Client: The target is a gammaproteobacterial acylphosphatase: MTKRTIRVRVSGHVQGVGYREFVRRHAERWGLTGHAINQDDGAVEVIACGEATAIAELIDLLWEGPPAADVIEVSVEEATLIAPASFTTS

The starting antibody Fv, with heavy (HC) and light (LC) chains each numbered sequentially, is: VH: EVKLLESGPGLVAPSESLSITCTISGFEKKIRMLSWIRQPPGKGLEWLGVIFGKDRTAFNSLFKSRLSITRDNSKSQVFLEMDSLQTDDTAMYYCAKSEGFFFIPYWGQGTSVTVSS VL: EIVMTQSPKFMSTSIGDRVNITCKATQNVIFFATWYQQKPGQSPQALIFLGDDRFTGVPARFTGSGSGTDFTLTINNVKSEDLADYFCLQNYKTPLTFGSGTKLEIK

Here is the predicted structure of the unmutated complex.
């Protein structure tokens, strides 16, 4: 499996609802590194690096989110960032 | 091993509705994302729609007004409804479990639907 | 809507040959392209996903390449069991769209 890095923008009611921790838990379970960061406009940015199949599973969960989230859009871009050693939030 | 099995009516009269059930087995989690695809005889593949997220749906614009996709995760089933069938809706209908929205690795065997008087 | 233009529609080849099938997308789909094989009387089977990743159990003679708008499926050392229709799919945005297909025949 080829390692990939993607940048994802998640919009909707996704801040203040446990979204970033939800993403972090699942990313760590699947061996992904990267981050989930709140954006000033209310969105969440997710960088994910790892195996293509793990990234695919993460994107499924990004559309669902935790119970309190209301996801409107998941926009995926290719990223060239050097992935960190772990998955973080901020 | 993931298995998908479509169950449909086989023969439908023109102007009537189609209802197909996809039953998924060998999958230990709830169904997150499932697509419907059809293939008219001797022709290519047509993506019909998907159910994903918290029962969010998206449809091929050509069929959107006639399609409904719903699911029952307690039974591991997804349902396709299509209204106002005509003879050019004759096709093999597939359900397929999607992974991450962006590929469809697991397909059912398909169920043949013929629209004829 | 993103259109996938697949070519050729038909390919006649000999055992041992190398075959290239192409798909061109009307928009940048990054690496979100999938290739399928459909043998006569069967449902489609995934060969390549994410542009160049081989699905489990697929022989190494099948390779995918490309990104952005241009994608290629290559079949090296064609075998008789490769008689099938081949389809690409863009899975970047809904509505998902298939290429029109390539029928591969073995001489």
């Amino acid at each position: 499996m080829t390692k990939r890095t993607i940048r994802v923008r998640v919009s909707g009611h996704v801040q203040g609802v446990g979204y970033r921790e939800f993403v972090r838990r699942h990313a760590e379970r699947w061996g992904l590194t990267g981050h989930a960061i709140n954006q000033d406009d209310g969105a969440v940015e997710v960088i994910a690096c790892g195996e293509a199949t793990a990234i695919a599973e993460l994107i499924d969960l990004l559309w669902e989110g935790p119970p309190a989230a209301d996801v409107i859009e998941v926009s995926v871009e290719e990223a060239t960032l050097i992935a960190p050693a772990s998955f973080t939030t901020s | 091993e993931v298995k998908l099995l479509e169950s449909g009516p086989g023969l439908v009269a023109p102007s009537e509705s189609l209802s197909i059930t996809c039953t998924i087995s060998g999958f230990e989690k709830k169904i997150r994302m499932l697509s419907w695809i059809r293939q008219p005889p001797g022709k290519g593949l047509e993506w019909l729609g998907v159910i994903f997220g918290k029962d969010r749906t998206a449809f091929n614009s050509l069929f959107k007004s006639r399609l409904s996709i719903t699911r029952d995760n307690s039974k591991s089933q997804v349902f396709l409804e299509m209204d106002s069938l005509q003879t050019d809706d004759t096709a093999m209908y597939y359900c397929a479990k999607s992974e991450g929205f962006f590929f469809i690795p697991y397909w059912g065997q398909g169920t043949s639907v013929t629209v004829s008087s | 809507e993103i259109v996938m233009t697949q070519s050729p529609k038909f390919m006649s080849t000999s055992i041992g040959d190398r075959v290239n099938i192409t798909c061109k997308a009307t928009q940048n789909v990054i690496f979100f392209a999938t290739w399928y094989q459909q043998k006569p009387g069967q449902s489609p089977q995934a060969l390549i996903f994410l542009g160049d990743d081989r699905f489990t159990g697929v022989p190494a003679r099948f390779t995918g390449s490309g990104s952005g708008t241009d994608f290629t499926l290559t079949i090296n050392n064609v075998k008789s069991e490769d008689l099938a229709d081949y389809f690409c799919l863009q899975n970047y945005k809904t509505p998902l769209t298939f290429g029109s297909g390539t029928k591969l025949e073995i001489k």

Consultant: All structures and binding effects here are computed, not measured.

Client: The first trial pairs HC Gly100Arg with LC Leu50Gly. The glycine's backbone hydrogen-bonds to target Asp60; the leucine touches Ala52 and bonds through its backbone to Arg4. Does the pair strengthen binding?

Consultant: No, predicted binding stays roughly level. Both backbone bonds survive, and the arginine forms a salt bridge with target Glu57, perhaps offsetting the lost leucine contact. The starting design remains the reference.

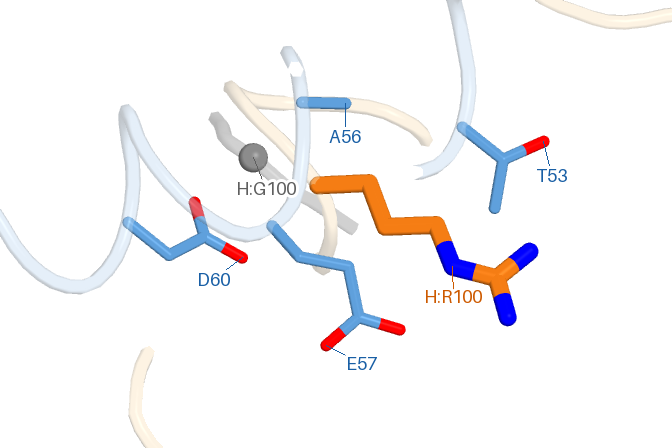
HC Gly100Arg near target Ala56, Glu57 and Asp60, with the old side chain gray, the new orange and target residues blue. Here and below, any dashes link polar atoms that lie close in one sampled model; only those that persist from model to model count as bonds in the text.

Client: HC Arg56 lies against target Trp63 and Ile72 and bonds to the Val71 and Ile72 backbone. Does Arg56Tyr impair binding?

Consultant: No, modelled binding is intact. Tyrosine keeps Trp63 and Val71 and trades Ile72 for a hydrogen bond to Asp70, apparently an even exchange.

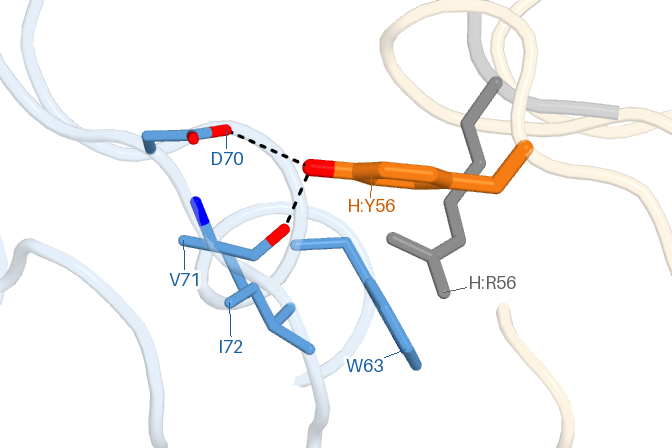
HC Arg56Tyr with target Trp63, Asp70, Val71 and Ile72.

Client: HC Lys54, in CDR-H2, hydrogen-bonds to the backbone of target Pro66, Pro67 and Ala69. What happens with Lys54Asp?

Consultant: Predicted binding drops sharply, and no reliable pose emerges. Lysine probably donates to that loop's carbonyl oxygens, which a short, negative aspartate would repel.

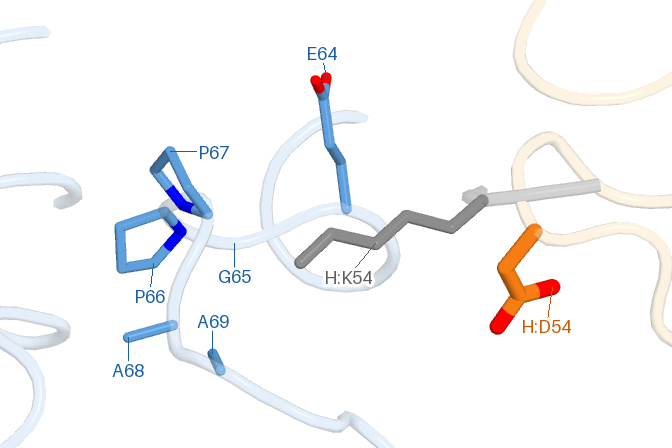
HC Lys54Asp beside the target stretch from Glu64 to Ala69.

Client: HC Met33 only grazes target Asp60. Characterise the outcome of Met33Arg.

Consultant: Essentially unchanged predicted binding. Arginine bridges to Asp60, but neighbouring HC Arg32 loses its contact there, so the effects may cancel.

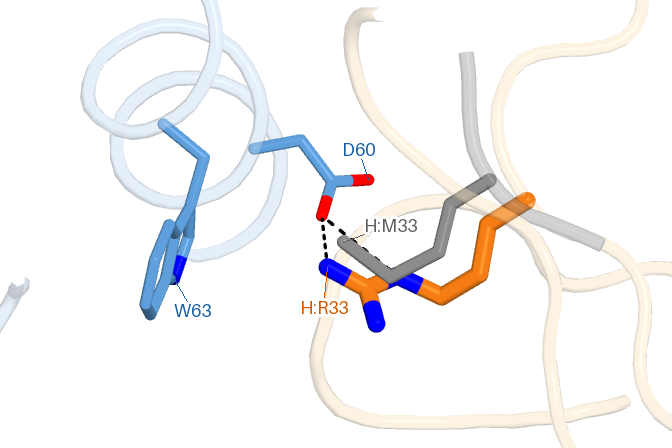
HC Met33Arg with target Asp60 and Trp63.

Client: HC Phe101 brushes target Asp60 and Trp63, and LC Asp53 hydrogen-bonds to Thr2. Phe101Leu with Asp53Asn: keep, cut or indifferent?

Consultant: Indifferent; computed binding is flat. Leucine reaches target Ile59 and Val76, while asparagine swaps the Thr2 bond for contact with Ala52, with no evident net benefit.

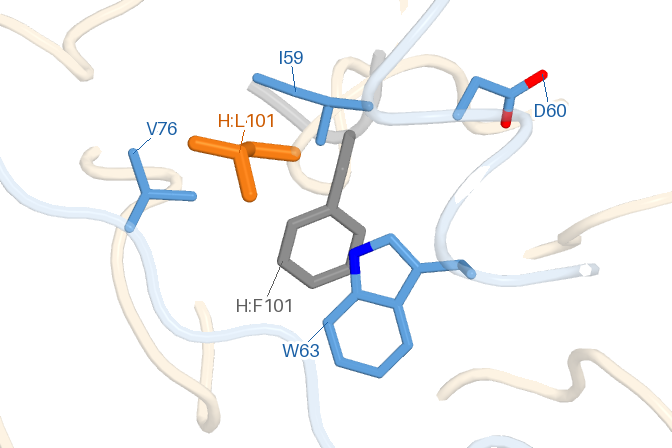
HC Phe101Leu with target Ile59, Trp63 and Val76.

Client: Next, that same phenylalanine changes through HC Phe101His, alongside LC Tyr92Ile. The tyrosine bonds to target Val76's backbone. Should this bind worse than the reference?

Consultant: No, it is predicted to bind better and becomes the reference. Histidine nestles among target Ile59, Trp63, Val74 and Val76 and hydrogen-bonds to Trp63; isoleucine rests against Val76. A ring with polar nitrogens plausibly suits this hydrophobic patch, though neither mutation can take sole credit.

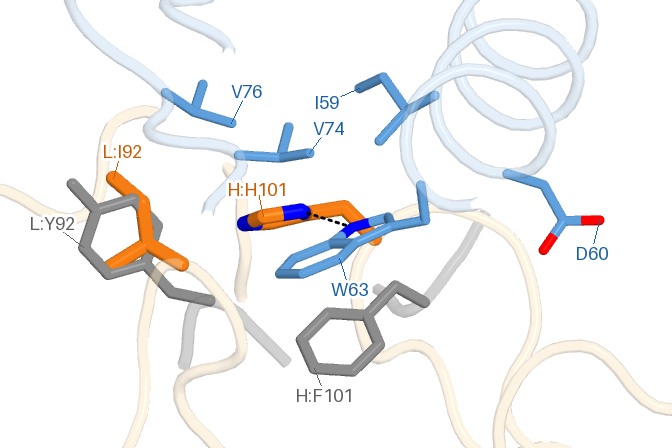
HC Phe101His and LC Tyr92Ile with target Ile59, Trp63, Val74 and Val76.

Client: HC Glu99 hardly reaches target Asp60. Does Glu99Tyr strengthen the hold?

Consultant: No, predicted binding hardly moves. Tyrosine meets Asp60 and hydrogen-bonds to Glu57, so the contacts don't explain the lack of gain.

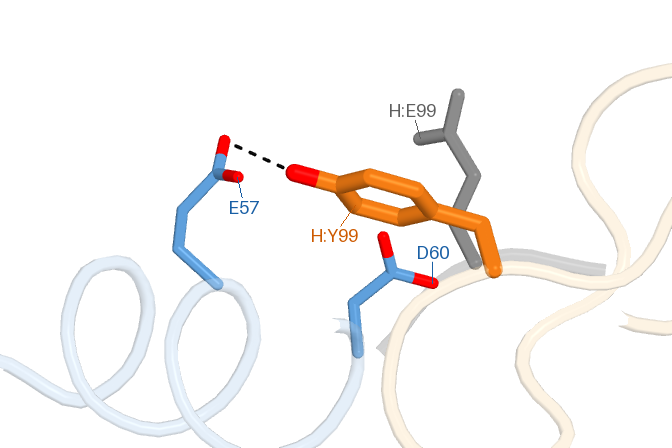
HC Glu99Tyr with target Glu57 and Asp60.

Client: LC Asp53 has no stable target contact in the current reference. Does Asp53His impair binding?

Consultant: No, predicted binding improves, giving a new reference. Histidine settles against target Thr53, while HC Arg32 gains contact with Glu64 and HC Lys54 with Asp70. Replacing an unpaired charge with a polar ring at this helix may help seat the whole binder.

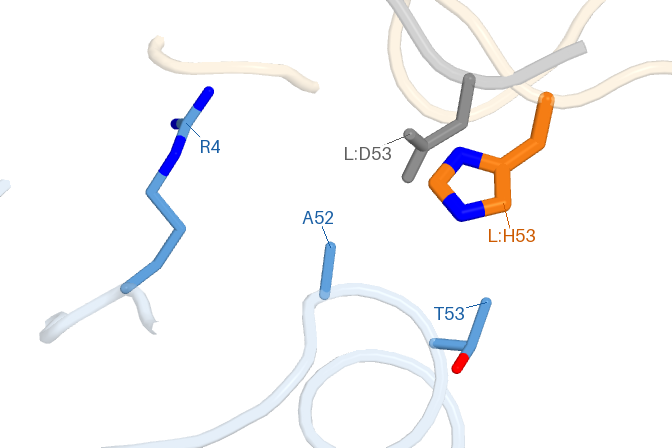
LC Asp53His with target Arg4, Ala52 and Thr53.

Client: HC Phe52 leans on target Trp63 and Ile72. What happens with Phe52Arg?

Consultant: Binding likely stays put. Arginine retains Trp63 and bonds to the Val71 and Ile72 backbone, perhaps compensating for lost packing.

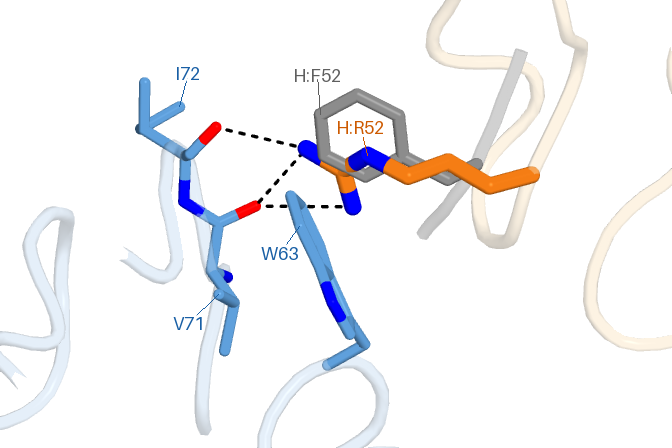
HC Phe52Arg with target Trp63, Val71 and Ile72.

Client: HC Arg56 now bridges to target Asp70 and touches Ile72. How would you characterise Arg56Lys?

Consultant: Unchanged binding, as modelled. Lysine keeps the salt bridge but loses Ile72. With tyrosine also tolerated, the position seems to accept various long hydrogen-bond donors.

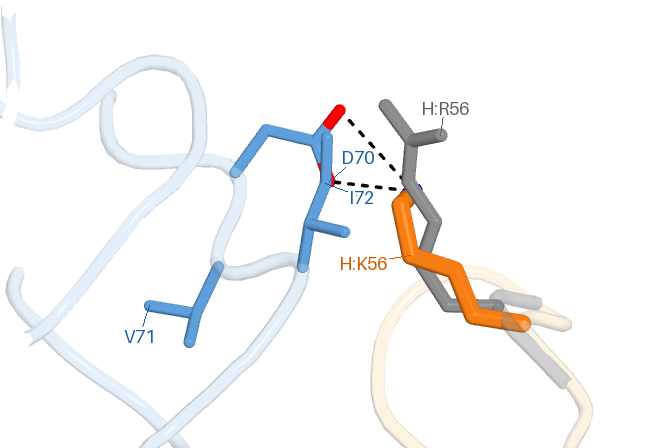
HC Arg56Lys with target Asp70, Val71 and Ile72.

Client: HC Glu28Ser and Gly53Ala replace residues without lasting target contacts. What is your call?

Consultant: Indifferent; predicted binding is flat. Neither replacement engages the target, and HC Arg56 switches its salt bridge from Asp70 to Glu73, seemingly an equivalent partner.

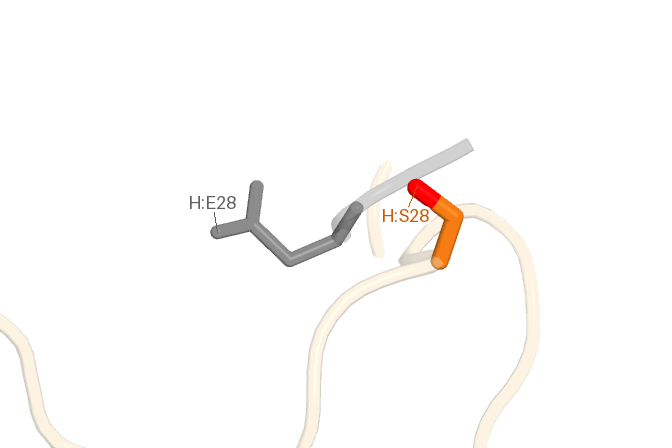
HC Glu28Ser, with the old binder laid onto the new pose and no target residue close enough to draw.

Client: HC Phe52Arg returns, replacing the ring against target Trp63 and Ile72, with HC Thr57Lys at a position lacking stable contact. Should this bind worse?

Consultant: No, it is expected to match the reference. Arginine makes the same contacts as before, and lysine finds no partner, so it probably adds little.

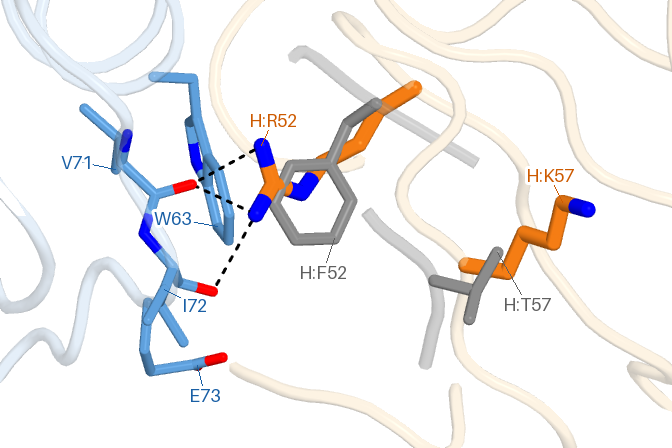
HC Phe52Arg and Thr57Lys with target Trp63, Val71, Ile72 and Glu73.

Client: Neither HC Ala58 nor HC Ser98 consistently touches the target. Do Ala58Gln and Ser98Val together strengthen binding?

Consultant: Yes, predicted binding strengthens, and this becomes the reference. Glutamine is long enough to hydrogen-bond to target Glu73, and HC Arg32 gains a bond to Asp60's backbone. Valine makes no steady contact but might support CDR-H3, so the credit cannot be divided.

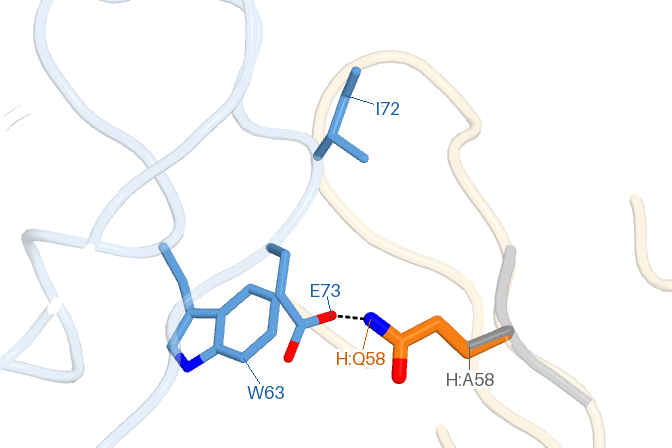
HC Ala58Gln with target Trp63, Ile72 and Glu73.

Client: HC Phe102 sits against target Trp63, and LC Asn28 hydrogen-bonds to Glu78. Do Phe102Ile and Asn28Asp impair binding?

Consultant: Yes, modelled binding is impaired. Isoleucine contacts target Ala56 and Ile59 instead, HC His101 loses its Trp63 bond, and aspartate puts negative charge beside Glu78. Lost aromatic packing, repulsion or both could be responsible.

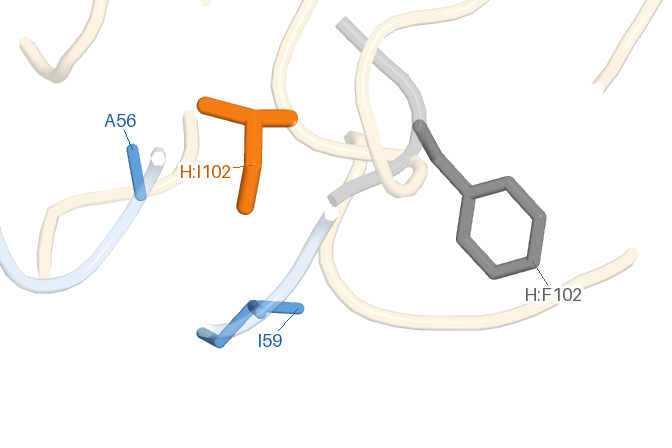
HC Phe102Ile with target Ala56 and Ile59, the old binder laid onto the new pose.

Client: HC Gly100 still bonds through its backbone to target Asp60. What happens with Gly100Ser?

Consultant: Binding likely goes down. Serine touches Ala56, but that backbone bond disappears, as does HC Arg32's bond to Asp60's backbone. The earlier arginine variant kept position 100's bond and held level, suggesting the bond matters more than glycine itself.

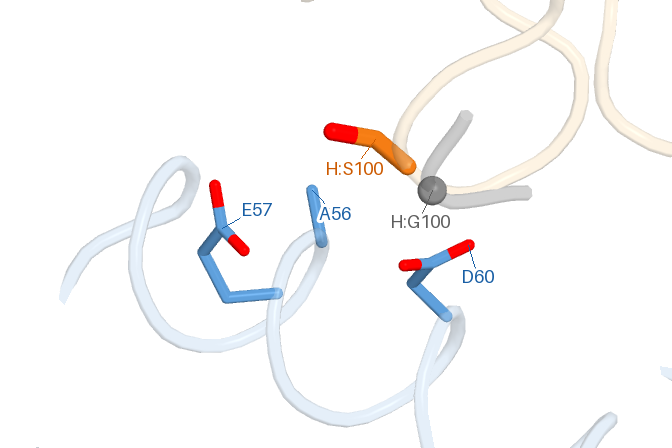
HC Gly100Ser with target Ala56, Glu57 and Asp60.

Client: LC Ile92 now only skims target Val76. Characterise Ile92Phe.

Consultant: Severely impaired predicted binding. Phenylalanine contacts Val76, but HC His101 loses target Val74, LC Ile30 loses Ile6, and LC Ser67 loses its bond to Arg4. The ring may shift the fit without supplying the original tyrosine's hydrogen bond.

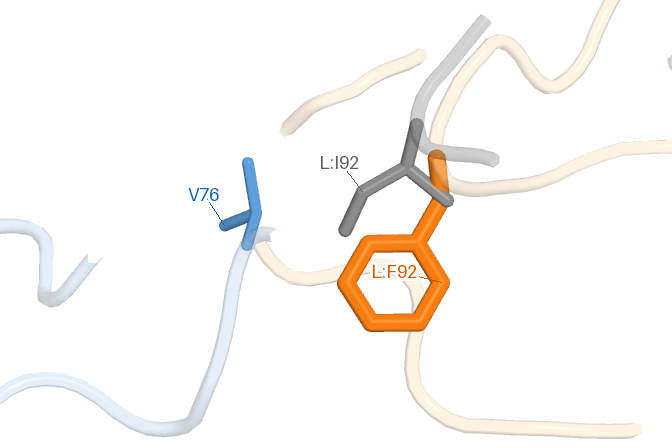
LC Ile92Phe with target Val76.

Client: LC Phe32 covers target Ile59 and Val76, and LC His53 touches Thr53. Phe32Ile with His53Phe: keep, cut or indifferent?

Consultant: Cut; predicted binding worsens. The new phenylalanine touches target Ala52 and Thr53, but isoleucine misses Ile59, and HC Arg32 loosens from Asp60. Poorer hydrophobic coverage is a plausible cause, though either mutation may contribute.

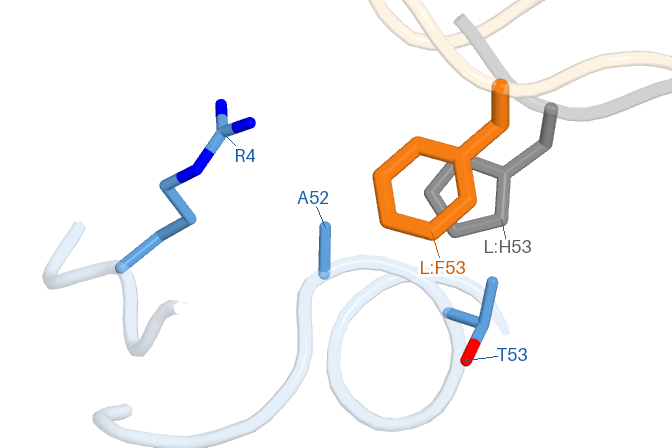
LC His53Phe with target Arg4, Ala52 and Thr53.

Client: Which design is best overall?

Consultant: The one carrying HC Ala58Gln, Ser98Val and Phe101His with LC Asp53His and Tyr92Ile. It has a confidently modelled interface and is predicted to bind far better than the start: VH: EVKLLESGPGLVAPSESLSITCTISGFEKKIRMLSWIRQPPGKGLEWLGVIFGKDRTQFNSLFKSRLSITRDNSKSQVFLEMDSLQTDDTAMYYCAKVEGHFFIPYWGQGTSVTVSS VL: EIVMTQSPKFMSTSIGDRVNITCKATQNVIFFATWYQQKPGQSPQALIFLGDHRFTGVPARFTGSGSGTDFTLTINNVKSEDLADYFCLQNIKTPLTFGSGTKLEIK

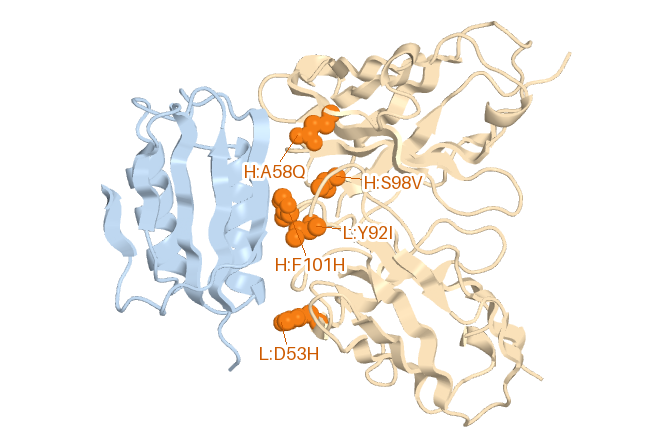
The final complex, with target pale blue, binder pale orange and side chains differing from the start as orange spheres.

Client: What does this target want from a binder?

Consultant: The predictions favor covering the hydrophobic patch of target Ile59, Trp63, Val74 and Val76, with a hydrogen-bonding ring at HC 101, aromatics at HC 102 and LC 32, and a compact aliphatic residue at LC 92.

Around it, they favor lysine at HC 54 for the target loop's backbone, and HC Arg32 and the HC 100 backbone holding Asp60. The best design also has histidine at LC 53 against Thr53 and neutral donors at HC 58 and LC 28 for Glu73 and Glu78. HC 52 and 56 accept aromatic or long basic side chains.

They disfavor aspartate at HC 54, phenylalanine at LC 92, serine at HC 100 and, less certainly, an acid facing Glu78 or smaller replacements for the central aromatics. An added contact brings little predicted benefit if it costs an existing one.